# Shaping a minibinder against leucine carboxyl methyltransferase 1

The surface this binder covers is made mostly of helices and loops, with greasy side chains lying among polar and charged ones. It belongs to leucine carboxyl methyltransferase 1 from Saprolegniaceae.

Target sequence: MESSLENDTSVQETASDAAACKLSAVRLGYWEDPFASMFAKPNRKMPIINRGYYARARSIELLIHRFFATPVATPSGGGNQPHTRQVIVLGAGQDSMFFRLKTQHPDLLATTMYVELDFPAVTRSKVRLCRRHKVLADALGPVETNETELKAQGYALLACDLRDLKTVQSKLATARINPQLPTLILSECVLCYMNAEDSLPLLSWIGASFADAAVVVYEQIRPHDAFGQTMVENIHMRGCDLKSIFSCVATILCFPPRHCRYPEADDQRRRFLDVGFAHVDCWDMNKVYYEYLDVTERKQKERLELFDEVEEFHMLQGHYCLVVASKQATSSIGDAVRLTANESSGVPPALSST

Starting binder, 90 residues: RRRRRRRRRRRRIFRILDLLSSDDIDDDTFVELAFELIELFKESGGSSILLSWLASLIKRRSGSLDPDFVESLMSEVAGFSSDFFDIFFI

Structure prediction before any mutation:
Amino acid sequence: MESSLENDTSVQETASDAAACKLSAVRLGYWEDPFASMFAKPNRKMPIINRGYYARARSIELLIHRFFATPVATPSGGGNQPHTRQVIVLGAGQDSMFFRLKTQHPDLLATTMYVELDFPAVTRSKVRLCRRHKVLADALGPVETNETELKAQGYALLACDLRDLKTVQSKLATARINPQLPTLILSECVLCYMNAEDSLPLLSWIGASFADAAVVVYEQIRPHDAFGQTMVENIHMRGCDLKSIFSCVATILCFPPRHCRYPEADDQRRRFLDVGFAHVDCWDMNKVYYEYLDVTERKQKERLELFDEVEEFHMLQGHYCLVVASKQATSSIGDAVRLTANESSGVPPALSST
Amino acid sequence: RRRRRRRRRRRRIFRILDLLSSDDIDDDTFVELAFELIELFKESGGSSILLSWLASLIKRRSGSLDPDFVESLMSEVAGFSSDFFDIFFI
């Protein structure tokens, strides 16, 4: 028997690390998430981790909110769809965003299909947490579950290996995903762990099949410089101890010469352009943090902790990127799901008084 | 003042890391600078990310260094924190 128990433990530990970092940042006031404590135990992290997660979580949250704020047309001639927009999260882990949206925007989720995909070990753990915590169970309402999967109104937690495209397609079909509907696709530190031979078919299918889609990706870049080599070595040491044949194959960035096909931001842009996305932005996380996040908010968050490691923060943020791609350059989804650069004063234009 | 000394120490730390990253220094100089960097970390309470960077530099050069120096250097680095590598998962 292959190392299924070792693989399950290792996959759960990797998902748990991200949840613990999010809880640390939330507890310190970097953003609001009343559900974060249900997915992790308190473990205060270093200021550089909390600030890094603020940049990651807030930028993705802004894009999600812009997706939901955009009016979507009712499909003409085909009004039998059970939902009008879709969110697909690739490798969701222990993410709380569905529950945050359900509480804050229940009417929008009434017309949305929100799908999370991950390995069976991760989804099994999340099913258990959703059953254990009354607040999560109440947010879901009536559910249909098995050991590794959960379906509720407007939500599906589905177990699959993203390298198996046929299974991904089959699982999405069980959630009634329709590629003709407006779709947001999210991937946080997932595609970078796949060989290009596995991730390219997935991205090619998304690009060819989804008529009006935005894709948001957060992952590592610049593995070849001195700091980047250290980053890759450390991720490899933590990931390769998992010993699962599926985990080892999924850890694409472990050794730079073999597995780092998209090292730079421009390579990430070209990756998505080549599979049919008409507009693609890619920035390192320093650019996101300083040029795209709201300056007033950012400066408020910078006062939450004493922060000595500015040079280290810049090195680290220079080795992560945010990709924002849209299938159509001029659709309402494609125009809305973007970050807007700050002016030189750092104050974004005021929104309407609503 | 304390702030000015800290900034001077951090400039030296980054200068040493740049030198250790260079292919232009010999093994004796590498070892001397690596131990100096460890002492600077002891004075300032080293950064987890910079300790990880130092550990990687030592590992990459270990094939040409005296094994006793490699063992001593890695032992010093290991003494700083059990949370040594968590920072790379943001």
């Amino acid at each position: 028997m292959e190392s299924s128990l070792e693989n399950d433990t290792s996959v759960q530990e990797t998902a748990s690390d991200a949840a613990a970092c999010k809880l640390s940042a939330v507890r310190l006031g970097y953003w609001e998430d009343p559900f974060a404590s249900m997915f992790a135990k308190p473990n205060r992290k270093m200021p550089i981790i909390n600030r890094g997660y603020y940049a990651r979580a807030r930028s993705i949250e802004l894009l999600i909110h812009r997706f939901f704020a955009t009016p979507v047309a009712t499909p003409s001639g085909g009004g039998n769809q059970p939902h009008t927009r879709q969110v697909i999260v690739l490798g969701a882990g222990q993410d709380s965003m569905f529950f945050r949206l359900k509480t804050q925007h229940p009417d929008l989720l009434a017309t949305t299909m929100y799908v999370e995909l991950d390995f069976p070990a991760v989804t099994r753990s999340k099913v258990r947490l959703c059953r254990r915590h009354k607040v999560l169970a109440d947010a879901l309402g009536p559910v249909e579950t098995n050991e590794t999967e959960l379906k509720a109104q407007g939500y599906a937690l589905l177990a699959c290996d993203l390298r198996d495209l046929k299974t991904v397609q089959s699982k999405l079909a069980t959630a009634r995903i329709n590629p003709q509907l407006p779709t947001l696709i999210l991937s946080e530190c997932v595609l970078c762990y796949m060989n290009a031979e596995d991730s390219l078919p997935l991205l090619s299918w998304i690009g060819a099949s989804f008529a009006d889609a935005a894709v948001v990706v957060y992952e590592q870049i610049r593995p070849h410089d001195a700091f980047g080599q250290t980053m890759v070595e450390n991720i490899h040491m933590r990931g390769c101890d998992l010993k699962s044949i599926f985990s080892c194959v999924a850890t694409i960035l472990c050794f730079p010469p073999r597995h780092c096909r998209y090292p730079e931001a421009d390579d990430q842009r070209r990756r998505f352009l080549d599979v049919g996305f008409a507009h693609v932005d890619c920035w390192d996380m320093n650019k996101v943090y300083y040029e795209y996040l709201d300056v007033t908010e950012r400066k408020q968050k910078e006062r939450l902790e004493l922060f000595d490691e500015v040079e280290e923060f810049h090195m680290l943020q220079g080795h992560y990127c945010l990709v924002v791609a849209s299938k159509q350059a001029t659709s309402s989804i494609g125009d809305a799901v973007r970050l807007t650069a700050n002016e030189s004063s750092g104050v974004p234009p005021a929104l309407s008084s609503t | 003042r304390r702030r000015r000394r800290r900034r001077r120490r951090r400039r030296r730390i980054f200068r040493i890391l740049d030198l250790l990253s260079s292919d232009d220094i010999d093994d004796d100089t590498f070892v001397e600078l690596a131990f100096e960097l460890i002492e600077l970390f002891k004075e300032s309470g080293g950064s987890s990310i910079l300790l990880s960077w130092l550990a990687s530099l030592i590992k990459r050069r270990s094939g040409s260094l005296d094994p006793d120096f490699v063992e001593s250097l890695m032992s010093e680095v290991a003494g700083f924190s059990s949370d040594f590598f968590d920072i790379f998962f943001i």

Every structure and every effect on binding described here is predicted by computation, not measured. Each candidate is compared with the parent sequence, meaning the best design so far.

## The tail and the helical face

Problem: In the binder's C-terminal tail, F89 hydrogen-bonds through its backbone to target Y53. What does F89V do?

Solution: Predicted binding is weaker, and the swap is dropped. Valine packs against target Y53 and Y320, and its backbone bonds to Q220 and Y320. The binder's neighbouring I90 loses its backbone bond to target R56, so a shifted tail may cost more than it gains.

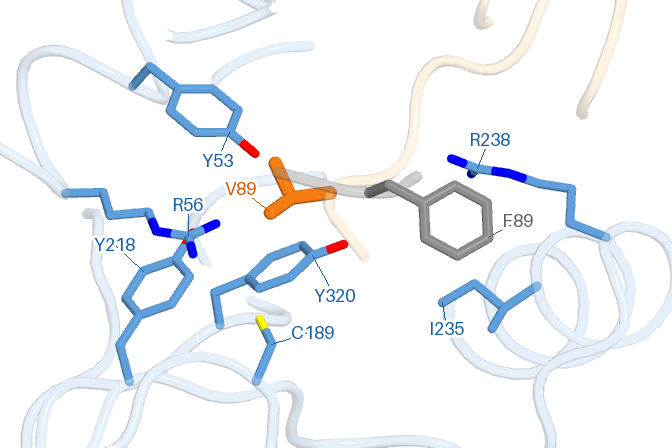
F89V near target Y53, R56 and Y320, with the old side chain gray, the new one orange and target residues blue. Dashes in these pictures mark polar contacts in a single prediction; the text counts only contacts that most of the models share.

Problem: Binder R10, in helix 1, forms salt bridges with target E311 and E312, while S52, in helix 3, only grazes T230 and N234. How does R10K/S52H fare?

Solution: The pair is predicted to boost binding and enters the parent sequence. Lysine packs against both glutamates and keeps the E312 bridge, while histidine hydrogen-bonds to target N234. Retained charge and longer polar reach may both help, but neither swap can be credited alone.

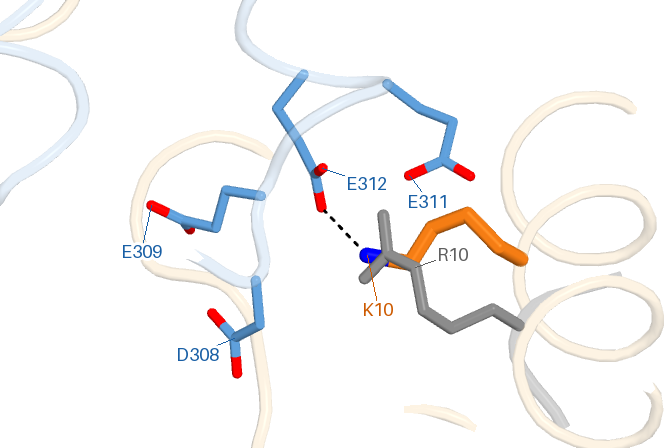
R10K beside target D308, E309, E311 and E312.

Problem: W53, in binder helix 3, lies against target A226, F227, T230 and M315 and hydrogen-bonds to T230. What follows from W53Y?

Solution: The modelled interaction gets stronger, so tyrosine is carried forward. It packs against the same residues. Binder R60 gains a hydrogen bond to T230, K10 regains its E311 bridge, and F89 moves from target I235 and R238 to C189. The smaller ring perhaps covers this largely nonpolar patch while letting its neighbours settle.

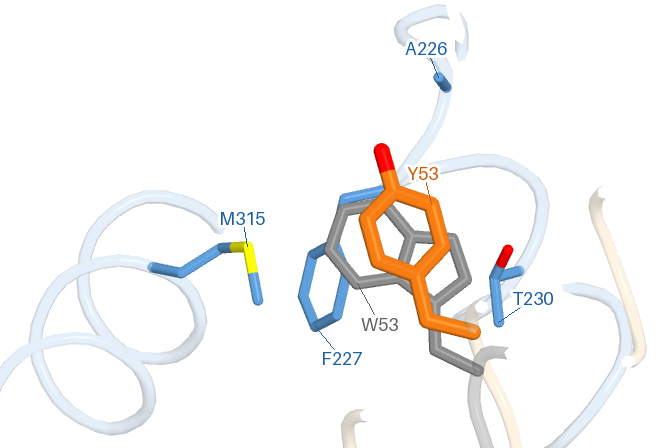
W53Y among target A226, F227, T230 and M315.

Problem: M74, in binder helix 4, rests on target F246. Does M74L matter?

Solution: Predicted binding barely moves, and methionine stays. Leucine makes the same contact, suggesting that either greasy side chain suits this ring.

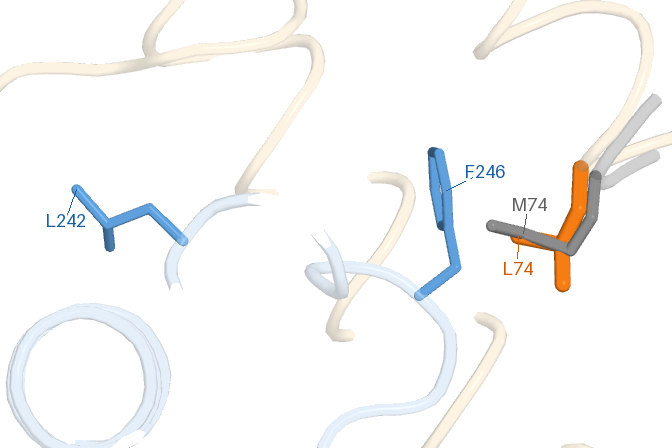
M74L near target L242 and F246.

## Tail position 88

Problem: Binder F88 packs against target F227, T230, M231 and N234, with a backbone bond to Y320. What is the effect of F88H?

Solution: Binding is predicted to stay about level, and the swap is not kept. Histidine sits against target D17 instead. Binder H52, V77 and F89 pick up target I245, F246 and L316, respectively, which may offset the loss, although F89 leaves C189.

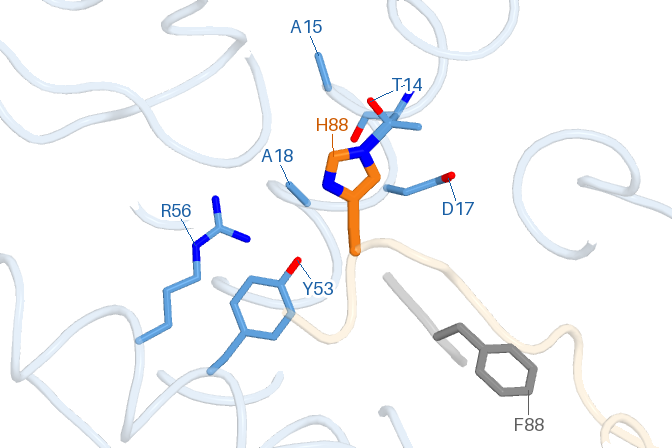
F88H near target T14, D17 and A18, with the old binder laid onto the new pose.

Problem: And F88T, which puts a small polar side chain in place of that same ring on target F227 and M231?

Solution: Again the modelled interaction is essentially unchanged, so phenylalanine remains. Threonine also touches target D17, while binder F89 trades C189 for M231, N234 and L316. The tail seems able to rearrange and compensate.

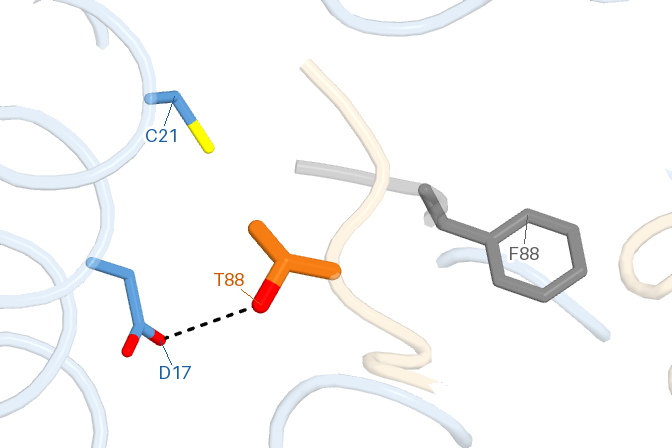
F88T near target D17 and C21, with the old binder laid onto the new pose.

## Helix 3

Problem: Binder L51 just brushes target L242. R60 packs against Q229, hydrogen-bonds to T230 and the A226 backbone, and forms a salt bridge with E233. What does L51Y/R60A do?

Solution: This candidate is predicted to destabilize the complex greatly and is discarded. Neither new residue holds a steady target contact, and binder K10 loses its E311 bridge. Removing arginine's polar network is a plausible cause, though the tyrosine could also contribute.

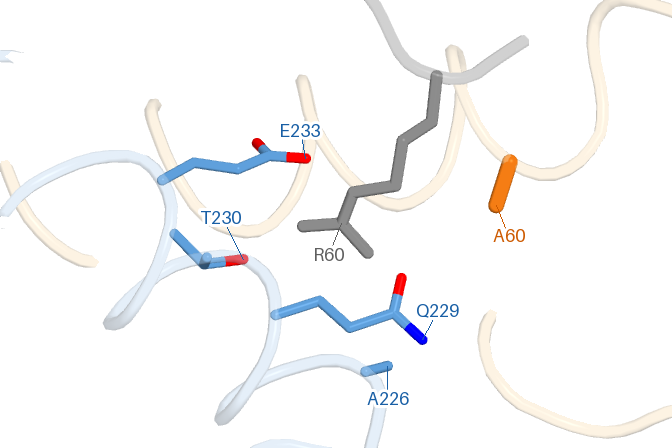
R60A beside target A226, Q229, T230 and E233.

Problem: Binder Y53 covers target A226, F227, T230 and M315. How does Y53D compare?

Solution: Predicted binding is far weaker, and tyrosine stays. No reliable bound arrangement emerges, so new contacts cannot be read. A short, charged side chain probably suits this greasy patch poorly.

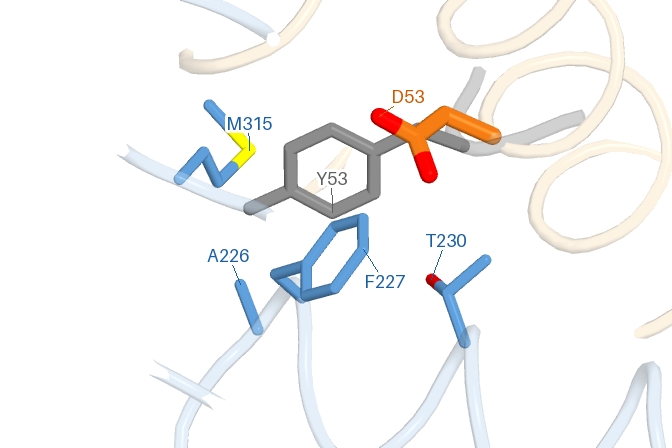
Y53D with target A226, F227, T230 and M315.

## The tail and helix 4

Problem: In the current parent sequence, F89 touches target T14, A18 and C189, and its backbone bonds to target Y53. What comes of F89I?

Solution: The prediction shows little change in binding, and the swap is set aside. Isoleucine packs against target I235 instead. The contacts do not settle why it is tolerated when the similar valine, in an earlier parent sequence, was not.

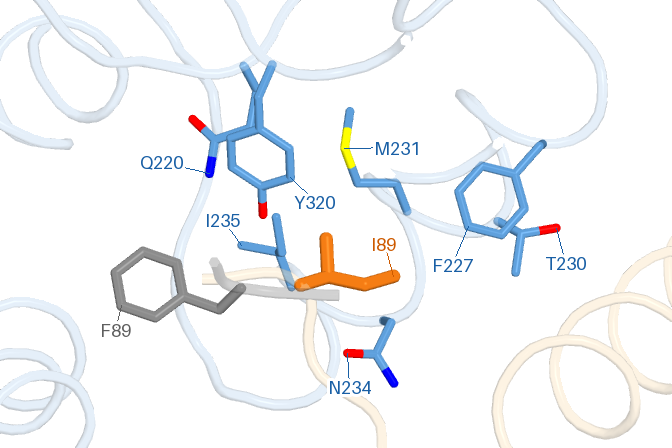
F89I near target M231, N234, I235 and Y320.

Problem: F84, in the binder's tail, leans on target G239. What about F84L?

Solution: The complex is predicted to be about as stable as before, so the parent sequence stands. Leucine finds no lasting partner, while binder I87 gains target I49. The ring's contact appears dispensable.

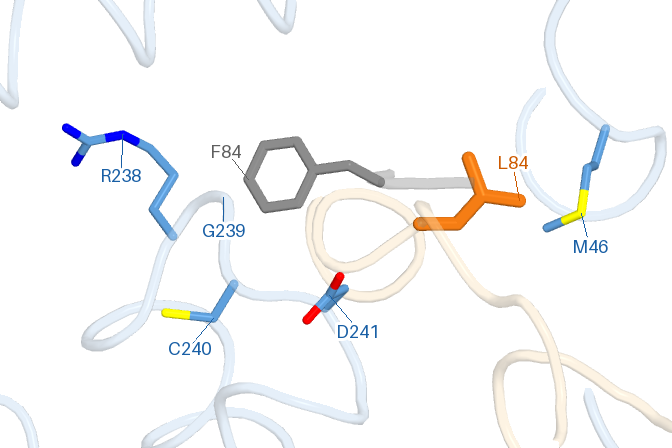
F84L beside target R238, G239, C240 and D241.

Problem: A78, in binder helix 4, has no persistent target contact. Does A78D alter anything?

Solution: Predicted binding holds steady, and alanine is retained. Aspartate also fails to engage the target, so a nearby positive residue such as target K243 does not guarantee a salt bridge.

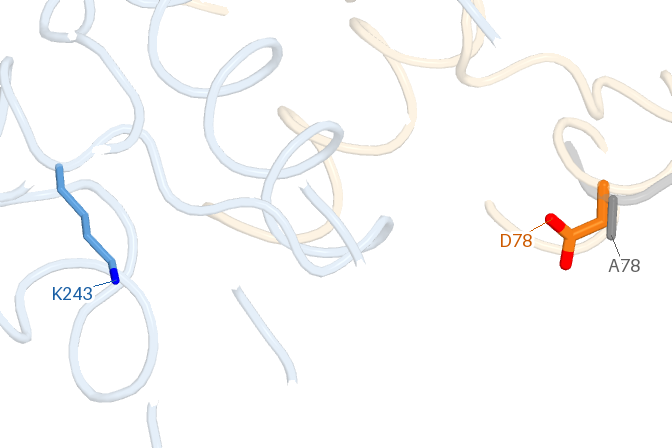
A78D near target K243.

## Helices 1 and 3

Problem: F14, in binder helix 1, packs against target E311, E312 and M315. What happens with F14Q?

Solution: The swap is predicted to diminish binding sharply and is rejected. The binder can no longer be placed with confidence. Glutamine presumably cannot replace a broad ring lying over methionine and the carbon stems of the glutamates.

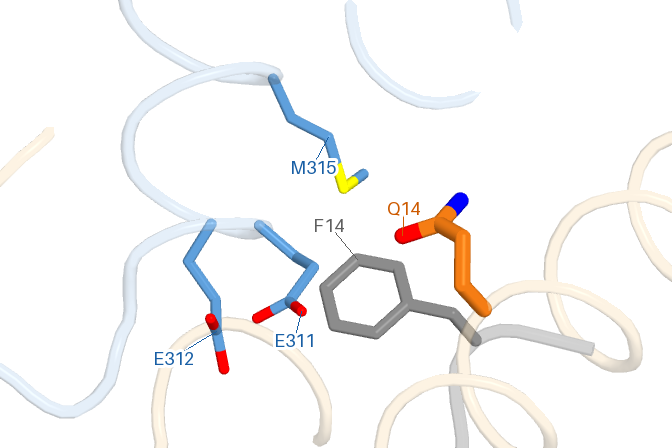
F14Q with target E311, E312 and M315.

Problem: Back at binder Y53, which rests on target A226, F227, T230 and M315, what does Y53S do?

Solution: The modelled interaction gets much weaker, with no trustworthy pose, and the parent sequence is unchanged. Serine is uncharged, so charge alone is unlikely to explain the aspartate result. Both swaps remove the aromatic bulk that tryptophan and tyrosine share.

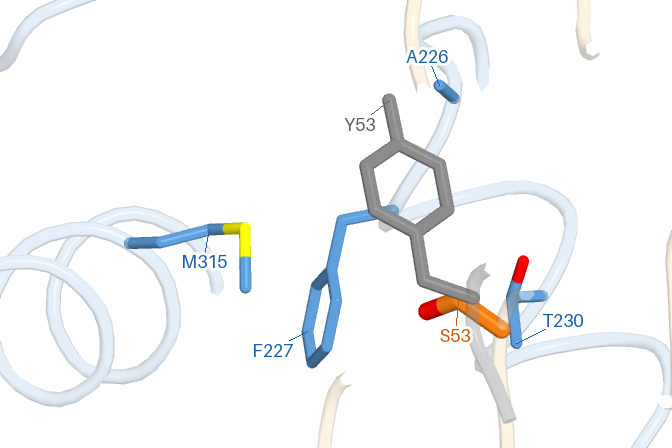
Y53S with target A226, F227, T230 and M315.

## Tail positions 84 and 86

Problem: Binder D86 forms a salt bridge with target K45. How does D86H fare?

Solution: Predicted binding is much the same, and the swap is left behind. Histidine makes no stable contact, and binder F89 leaves target C189. The bridge probably adds little, especially as D86 paired with target R238 at the start.

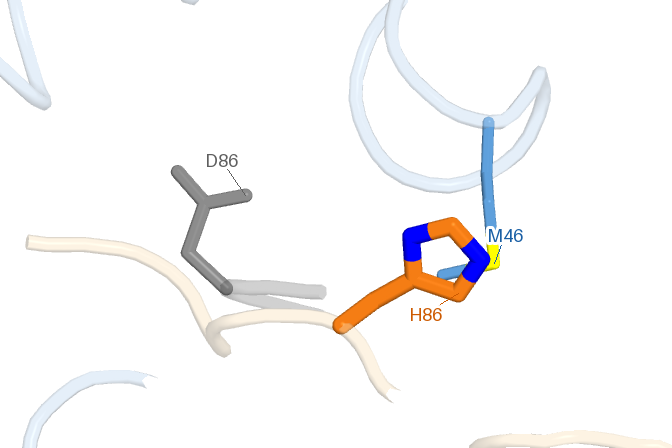
D86H near target M46, with the old binder laid onto the new pose.

Problem: Binder F84 still lies against target G239. What is the result of F84G?

Solution: It is predicted to strengthen binding and joins the parent sequence. Glycine hardly touches target C240, and binder F89 loses C189. However, binder L51 gains packing on target L242, H52 on I245, and K59 bonds to the C248 backbone. Since leucine gave no benefit, removing the side chain or freeing the backbone may be what lets helix 3 settle closer.

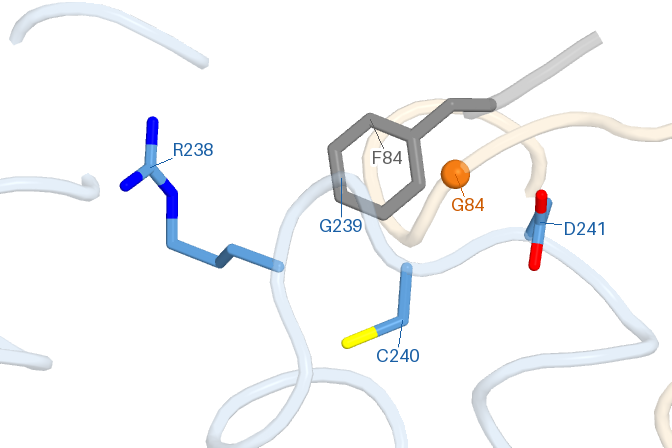
F84G beside target R238, G239, C240 and D241.

## The whole interface

The best design carries R10K/S52H/W53Y/F84G. Its predicted binding is far stronger than that of the starting binder, and its interface is modelled with confidence.

Final sequence: RRRRRRRRRKRRIFRILDLLSSDDIDDDTFVELAFELIELFKESGGSSILLHYLASLIKRRSGSLDPDFVESLMSEVAGFSSDGFDIFFI

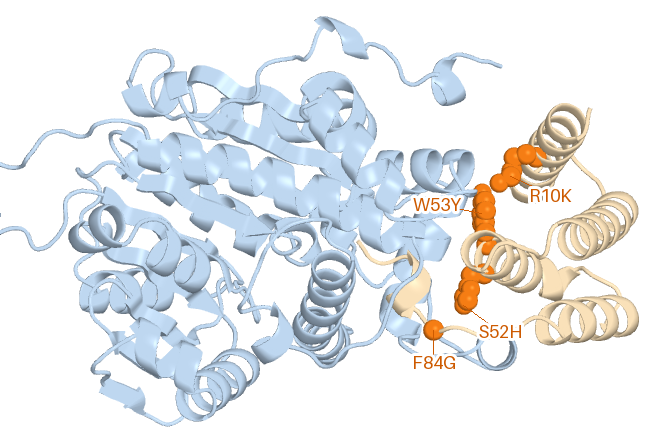
The final complex, with the target pale blue, the binder pale orange and side chains that differ from the start as orange spheres.

The predictions favor aromatic rings at binder positions 14 and 53, covering target M315 and its surroundings, with tyrosine preferred to tryptophan at 53. They also favor lysine at 10, facing target E311 and E312, together with histidine at 52, and keeping R60 by target T230 and E233, although these were tested only in paired swaps.

In the final model, greasy residues of binder helices 3 and 4 cover target L242 and F246, while I90 nestles against target I49, Y53, L316 and Y320. Glycine is favored at binder position 84, and positions 74, 78, 86 and 88 tolerate the alternatives tried. The predictions argue against valine at 89, and most strongly against L51Y/R60A and polar, nonaromatic replacements at 14 or 53.